Mutating a nanobody against a Burkholderiales translational machinery protein

Target, a translational machinery protein from Burkholderiales: MLSNHVVAWIDHAQAHVIHFNPEAAETEVIKTHSSHPHNKSNANTAESTHYFNAVASALDGAREILLVGPGLEKQAFMKHLEQHHHGVAKCVMGVETVDHPTDGQLLKYARKYFLKVDQML

Starting nanobody, numbered sequentially rather than by an antibody scheme: QWQLVESGGGLVQAGGSLRLSCTASGFSLENKLVGWYRQTAGNEREWVAFINAVDYTFYADSVKGRFTISRDNAKNTVYLQMNSLKPEDTAVYYCAAPAAIEREPGIYWGQGTPVTVSS

Structure prediction before any mutation:
């Protein structure tokens, strides 16, 4: 599936990445490798890096990216992209707070967002 | 009330410089896509520059090398530094940002700041 636009919703546990064009959409879910959520005060930098690298790989090749999420993980992921995934980072158009949507709600939000961005062009 | 306000326009001689400001009130420009546009009488609005969520910048061919867009989060402001101005840069300049308006994607537009470049 060819895709010009991507939305990624990300929190501490998982990311939902939707590649879409006007006619179709495809969703990928990336979950953190760690199965030990009770160890959250000592978050493993290597584990976070593995998770963030997997999400970045799902974004690779996208031309325009909207990054969303309910908390601070989207900011942490954005810093990771700036440091380690320069080609992906330059394609992040905006970062918005979006609380726990279904994949359908996420896609609907993203379609509207990019329609507005396209109107600005 | 949420708004964008442009300032810094005016009259300048060809070859001169101006710095435009786009300041947001009621919402943050941090990590938002912000664009500058311009419009001359009788023509459609023309895109000039973007700054994206991670401060990467994009320019229309007509302004590359002469204009620079930048962001200052402490002042909640995006700037357009315009150097080596030409008479064809004469226009009303607008800034815009996509943002959530009542939980929906929308666009905030400023009211514009006029720039006149004399020969």
């Amino acid at each position: 599936m060819l895709s010009n636009h991507v939305v990624a919703w990300i929190d501490h546990a998982q990311a939902h990445v939707i590649h879409f064009n006007p006619e179709a959409a495809e969703t990928e879910v990336i979950k953190t490798h760690s199965s030990h959520p009770h160890n959250k005060s000592n978050a493993n930098t290597a584990e976070s890096t593995h998770y963030f690298n997997a999400v970045a790989s799902a974004l690779d090749g996208a031309r325009e990216i909207l990054l969303v999420g309910p908390g601070l993980e989207k900011q942490a992921f954005m810093k990771h992209l700036e440091q380690h995934h320069h080609g992906v980072a330059k394609c992040v158009m905006g970062v918005e707070t979006v609380d726990h949507p279904t994949d359908g709600q996420l896609l609907k939000y993203a379609r509207k967002y990019f329609l507005k961005v396209d109107q600005m062009l | 009330q949420w708004q964008l306000v442009e300032s810094g326009g005016g009259l300048v001689q060809a070859g001169g410089s101006l710095r435009l400001s786009c300041t947001a009130s009621g919402f943050s420009l941090e990590n938002k896509l912000v664009g500058w546009y311009r419009q001359t009488a009788g023509n459609e609005r023309e895109w000039v520059a973007f700054i994206n969520a991670v401060d990467y910048t994009f320019y229309a061919d007509s302004v590359k090398g002469r204009f620079t867009i930048s962001r200052d989060n402490a002042k909640n402001t995006v700037y357009l530094q315009m150097n080596s101005l030409k008479p064809e840069d004469t226009a009303v300049y607008y800034c815009a940002a996509p943002a959530a308006i009542e939980r929906e994607p929308g666009i905030y537009w400023g009211q514009g700041t006029p720039v006149t470049v004399s020969s």

All structures and binding effects here are computed estimates and would need confirming by experiment.

1. The A99->Y variant's predicted affinity sank far below that of the starting design. Binder A99, in CDR3, had only grazed target E96, and the tyrosine found no lasting partner. In CDR2, meanwhile, binder N52 lost its packing against target M93, and binder A53 lost its backbone hydrogen bond to the same residue. The large ring probably disturbed how the nanobody sat, so the starting design remained the current lead.

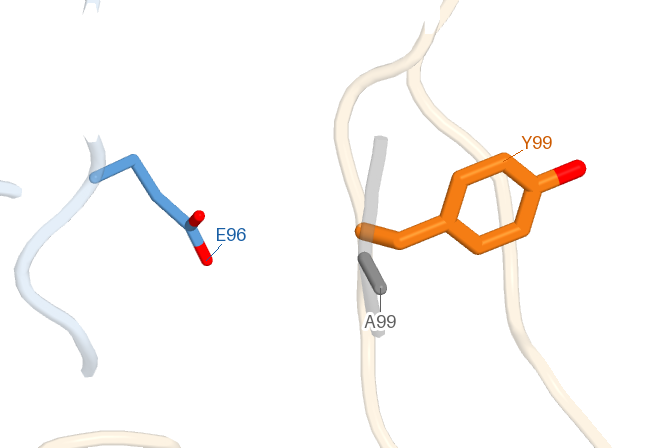
A99->Y beside target E96, with the old side chain in gray, the new one in orange and the target in blue. Only one of the repeated predictions is pictured each time, with dashes for its possible hydrogen bonds; only those that persist from model to model count as bonds in the text.

2. The Y56->W mutation in CDR2 was predicted to reduce affinity for the target. Tryptophan lay against target K90 just as tyrosine had, but the backbone hydrogen bond between binder A53 and target M93 disappeared. Either ring can cover the hydrocarbon stem of a lysine, so the larger one seemed to add nothing while unsettling the nearby backbone pairing.

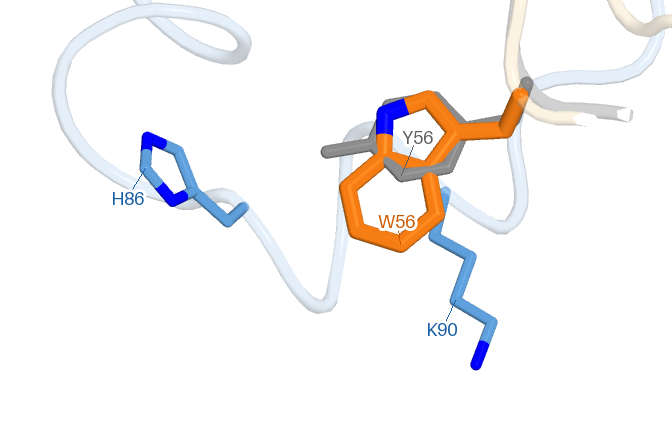
Y56->W with target H86 and K90.

3. The A99->H variant of the binder lost affinity in the model. Like tyrosine, histidine gave up alanine's faint contact with target E96 without forming a steady one of its own, and binder A53 again lost its hydrogen bond to target M93. With two different rings behaving alike, this CDR3 position appeared to prefer a small side chain, and alanine stayed.

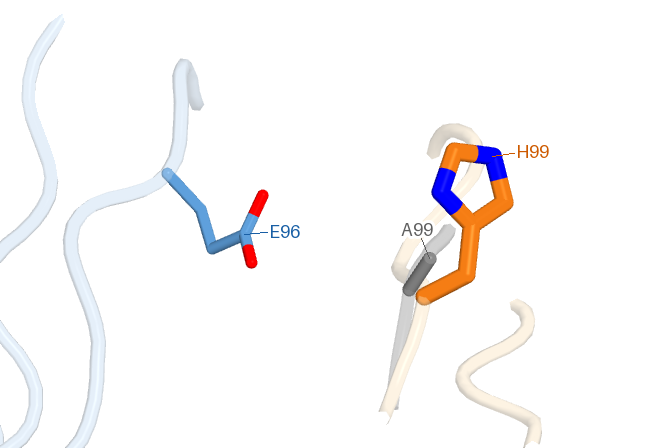
A99->H with target E96.

4. The binder with A53->D was predicted to underperform the current lead by a wide margin. In CDR2, A53 had formed backbone hydrogen bonds with target V92 and M93 while nestling against V92 and G94, where a target loop runs into a strand. The aspartate variant could not be placed reliably, so there were no new contacts to inspect. A plausible reading is that this snug, mostly nonpolar spot tolerated neither the extra size nor the charge.

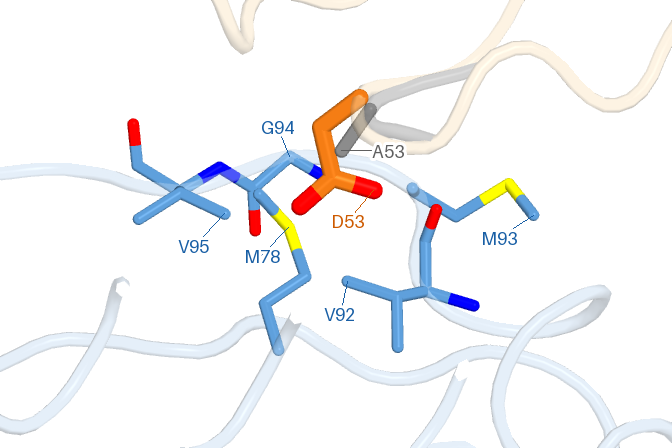
A53->D laid onto the earlier design's pose, with target M78, V92, M93, G94 and V95.

5. A100->T was worth a look, because it improved predicted binding to the target. Alanine at this CDR3 position had scarcely reached target E96 and Y109, whereas threonine packed against the helix residue Y109 and hydrogen-bonded to it. Threonine offers both a methyl and a hydroxyl, which probably suited a tyrosine's nonpolar ring and polar tip. This candidate became the current lead.

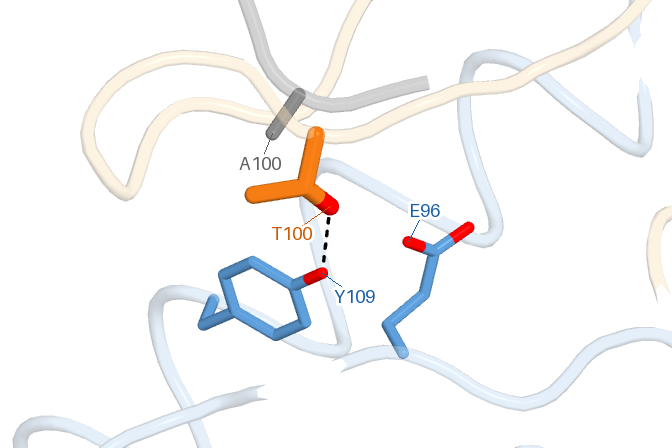
A100->T with target E96 and Y109.

6. The N52->V variant's computed affinity fell below that of the current lead. The CDR2 asparagine had hydrogen-bonded to the backbone of target K90 and V92, and valine replaced those bonds with packing against target M93. A valine side chain has no polar group to offer an exposed backbone, and the greasy contact apparently did not make up the difference. N52 was retained.

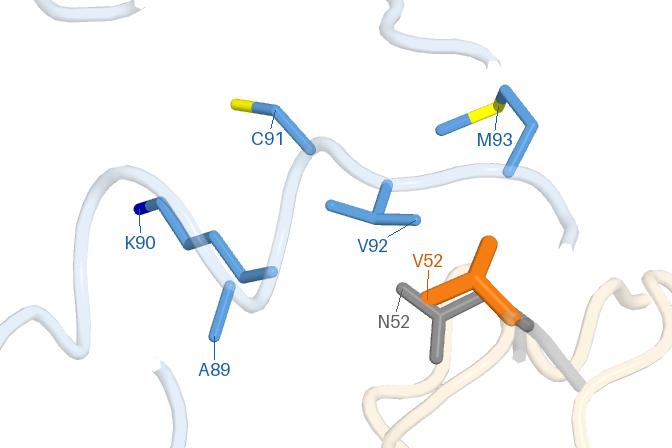
N52->V with the target stretch from A89 to M93.

7. The G106->N mutation in CDR3 was neutral with respect to predicted affinity. Asparagine, like glycine, only brushed target K116. Elsewhere, binder T100 gained packing against target E96, and binder R103 settled against target P101 and hydrogen-bonded to target Q105, while binder L33 lost its contact with target V117. These shifts may have offset one another, and the mutation was not carried forward.

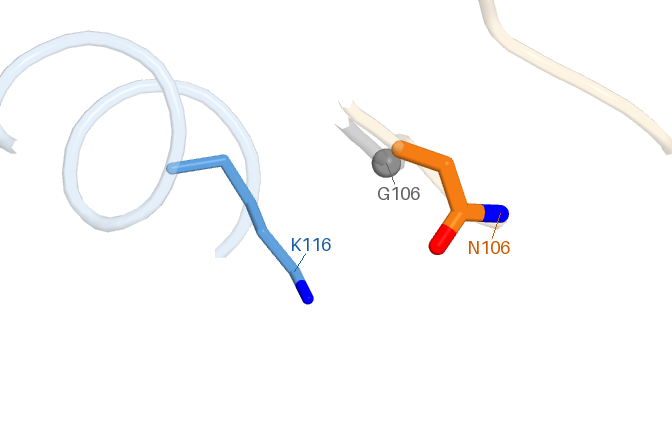
G106->N with target K116.

8. The Y56->V variant lost a great deal of modelled affinity. Valine still touched target K90, as tyrosine had, and the contact changes were over in CDR3: binder I101 gained packing against target E96 and Y109, but binder T100 lost its hydrogen bond to Y109. The short, branched side chain may have shifted the whole nanobody, although the local contacts did not explain so large a drop.

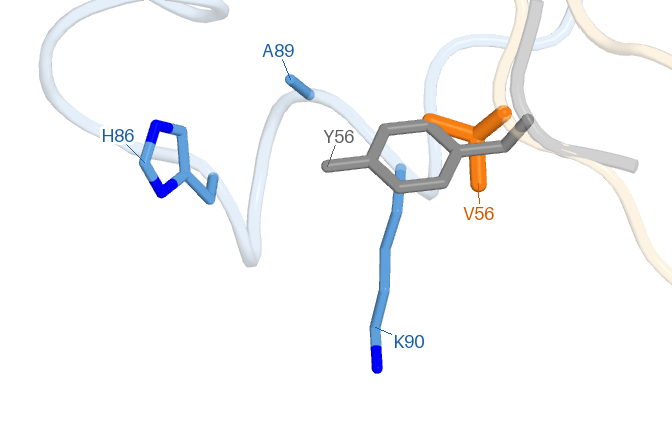
Y56->V with target H86, A89 and K90.

9. The binder with F58->K roughly matched the current lead in predicted binding. The CDR2 phenylalanine had made only glancing contact with target K90, and lysine held no steady contact at all. Binder A53 picked up packing against target M93, to no evident benefit. Position 58 seemed to lie at the edge of the interface, and the current lead kept its phenylalanine.

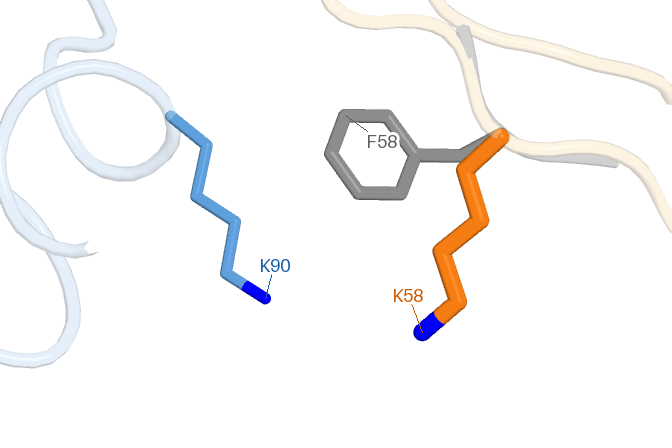
F58->K with target K90.

10. V54->G deserved attention, because it strengthened computed binding. The CDR2 valine had rested against target helix residues M78, E82 and A89, whereas glycine only skimmed those residues and V92. Contacts alone did not explain the gain. Valine may have been crowding the surface, or glycine's wider range of backbone angles may have eased the turn next to binder A53. This candidate, carrying both T100 and G54, became the current lead.

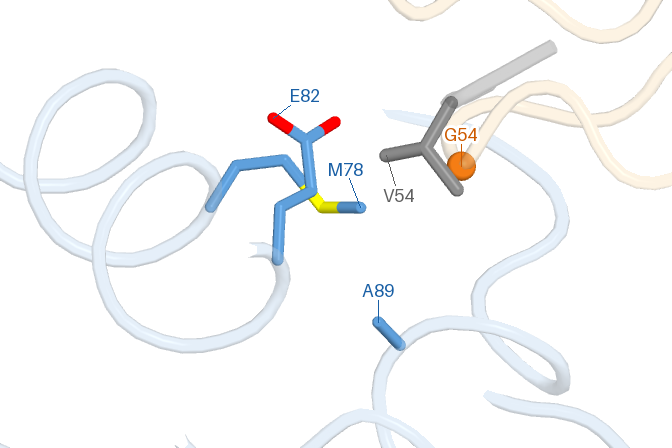
V54->G with target M78, E82 and A89.

11. The Y56->K variant's predicted affinity stayed about level with the current lead. Lysine preserved the packing against target K90 despite their like charges, and the backbone of binder G54 gained hydrogen bonds to target K90 and V92. A long, flexible chain could perhaps stand in for tyrosine where valine was too short and tryptophan too bulky, though only lysine was tested alongside G54. Y56 stayed in place.

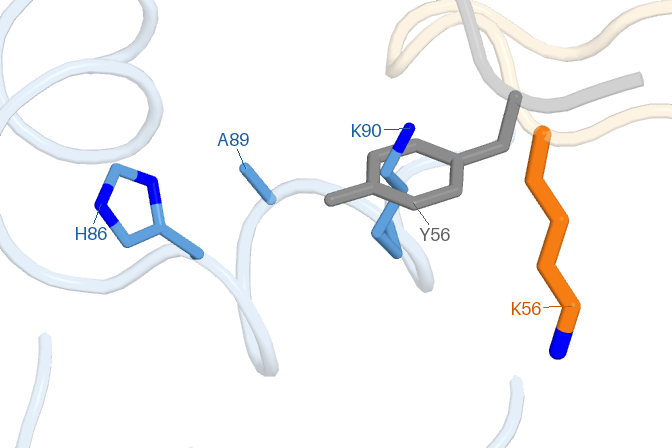
Y56->K with target H86, A89 and K90.

12. The A53->F mutation sharply reduced predicted affinity. Phenylalanine reached target M78 and V95, but gave up alanine's backbone hydrogen bonds to target V92 and M93 and its close fit against V92 and G94. Binder N31, in CDR1, also lost both its backbone hydrogen bond and its packing with target V95. The ring probably acted as a wedge between the two backbones, and it was not kept.

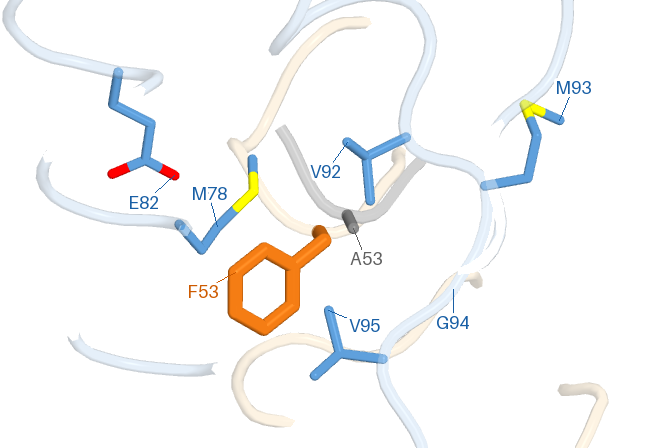
A53->F with target M78, E82 and V92 through V95.

13. The P98->L variant of the binder gained affinity in the model. Proline in CDR3 had sat against Y113, V117 and M120 on one face of a target helix, and leucine kept those contacts while adding K116. Binder L33 also gained packing against target M120, and binder K32 traded its salt bridge with target E96 for packing there and a hydrogen bond to the backbone of target V95. Leucine's longer nonpolar reach likely covered the helix face more fully. L98 joined T100 and G54 in the current lead.

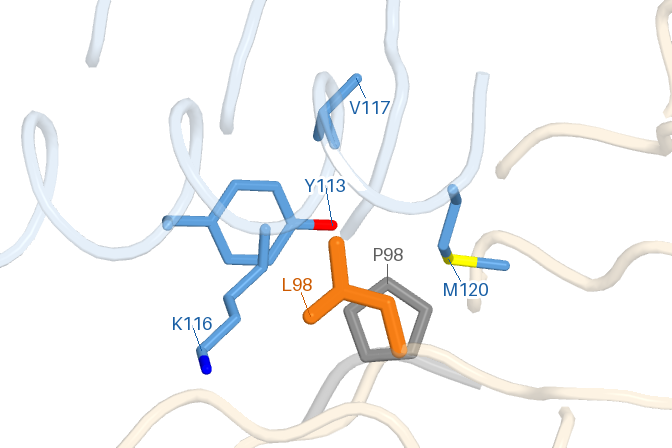
P98->L with target Y113, K116, V117 and M120.

14. The binder with A53->V fell far short of the current lead in predicted binding. Valine touched target M78 and M93 as well as V92 and G94, but alanine's backbone hydrogen bonds were gone. Binder N52 lost its hydrogen bond and packing with target V92, and binder K32 lost its hydrogen bond to target V95. Taken with aspartate and phenylalanine, this suggested a strict size limit at position 53, where extra packing could not repay lost backbone pairing.

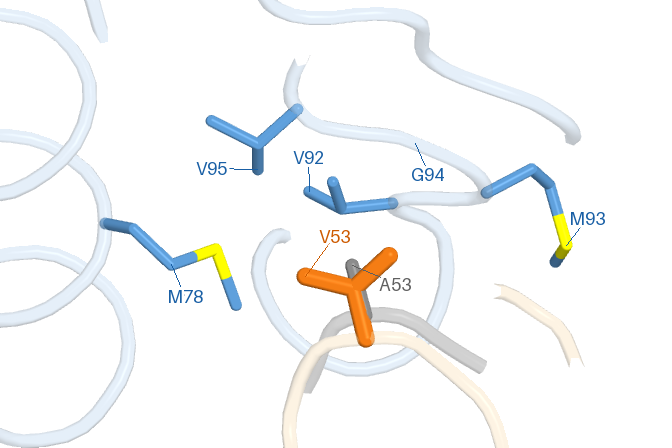
A53->V with target M78 and V92 through V95.

15. G35->F in CDR1 was worth examining, because it left predicted binding essentially unmoved. Glycine had hardly reached target M120, while phenylalanine lay against both M120 and L121. Binder Y56 gained contact with target A89 and binder W109 with target M120, but binder L33 lost its own hold on M120. The ring may simply have redistributed packing around a patch that was already covered, and it was not carried forward.

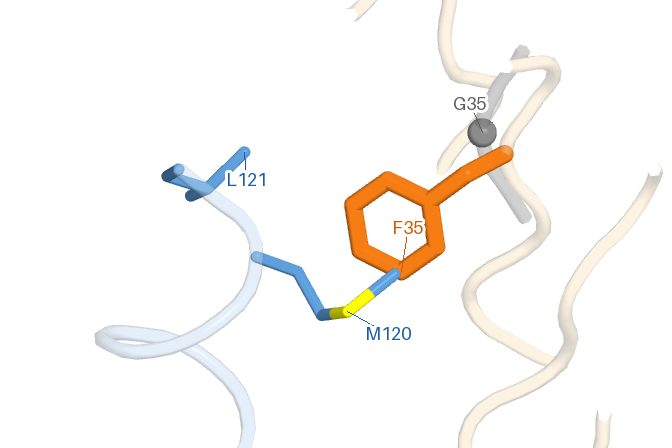
G35->F with target M120 and L121.

16. The F58->L variant's expected affinity remained about level with the current lead. Neither phenylalanine nor leucine made a persistent contact with the target. As with the earlier lysine, the result suggested that this CDR2 side chain contributed little to the interface, and the current lead was unchanged.

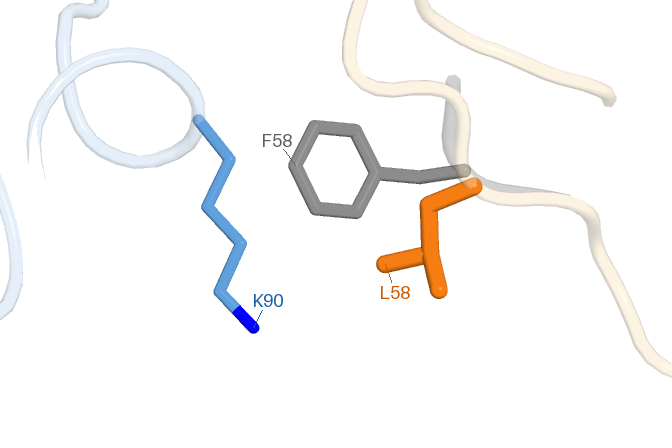
F58->L with target K90.

The best design overall was candidate 13, which combined V54->G, P98->L and A100->T. It was predicted to bind far better than the starting nanobody, and its interface was modelled with confidence.

Final sequence: QWQLVESGGGLVQAGGSLRLSCTASGFSLENKLVGWYRQTAGNEREWVAFINAGDYTFYADSVKGRFTISRDNAKNTVYLQMNSLKPEDTAVYYCAALATIEREPGIYWGQGTPVTVSS

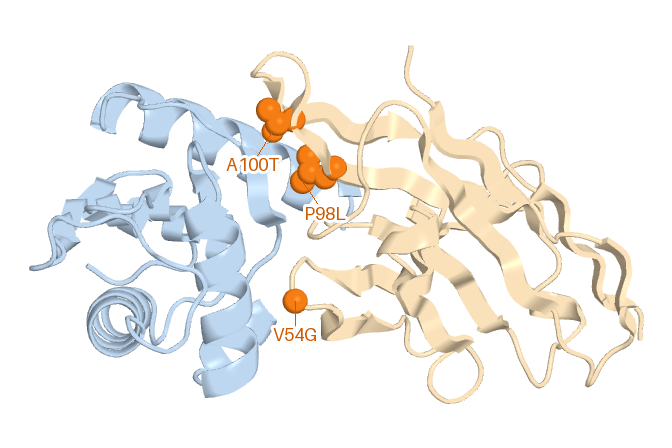
The whole final complex, with the target in pale blue, the binder in pale orange and the side chains that differ from the start as orange spheres.

On this target, the predictions favored a close backbone approach to the stretch from K90 to V95. Binder A53 paired with the backbone of target V92 and M93, binder N52 hydrogen-bonded to the backbone of target K90 and V92, and binder N31 and K32 held target V95. That arrangement did best with a hydrogen-bonding amide at binder position 52, alanine at 53 and glycine at 54. At position 56, tyrosine or lysine served against target K90.

They also favored nonpolar cover along the target's C-terminal helix, with polar partners at its edge. Leucine at binder position 98 spanned target Y113, K116, V117 and M120, supported by binder L33, P105 and I107, with binder F50 against target L121. A small hydroxyl-bearing residue, binder T100, suited target Y109, while binder E104 formed a salt bridge with target K112 and binder Y37 hydrogen-bonded to the backbone of target M120.

The binder changes to avoid, by these predictions, were side chains larger than alanine at 53, rings at 99, a nonpolar replacement such as valine at 52, and tryptophan or valine at 56. The mutations tried at 35, 58 and 106 made little difference. Added packing was a poor guide on its own, especially when it came at the cost of hydrogen bonds to the target's backbone.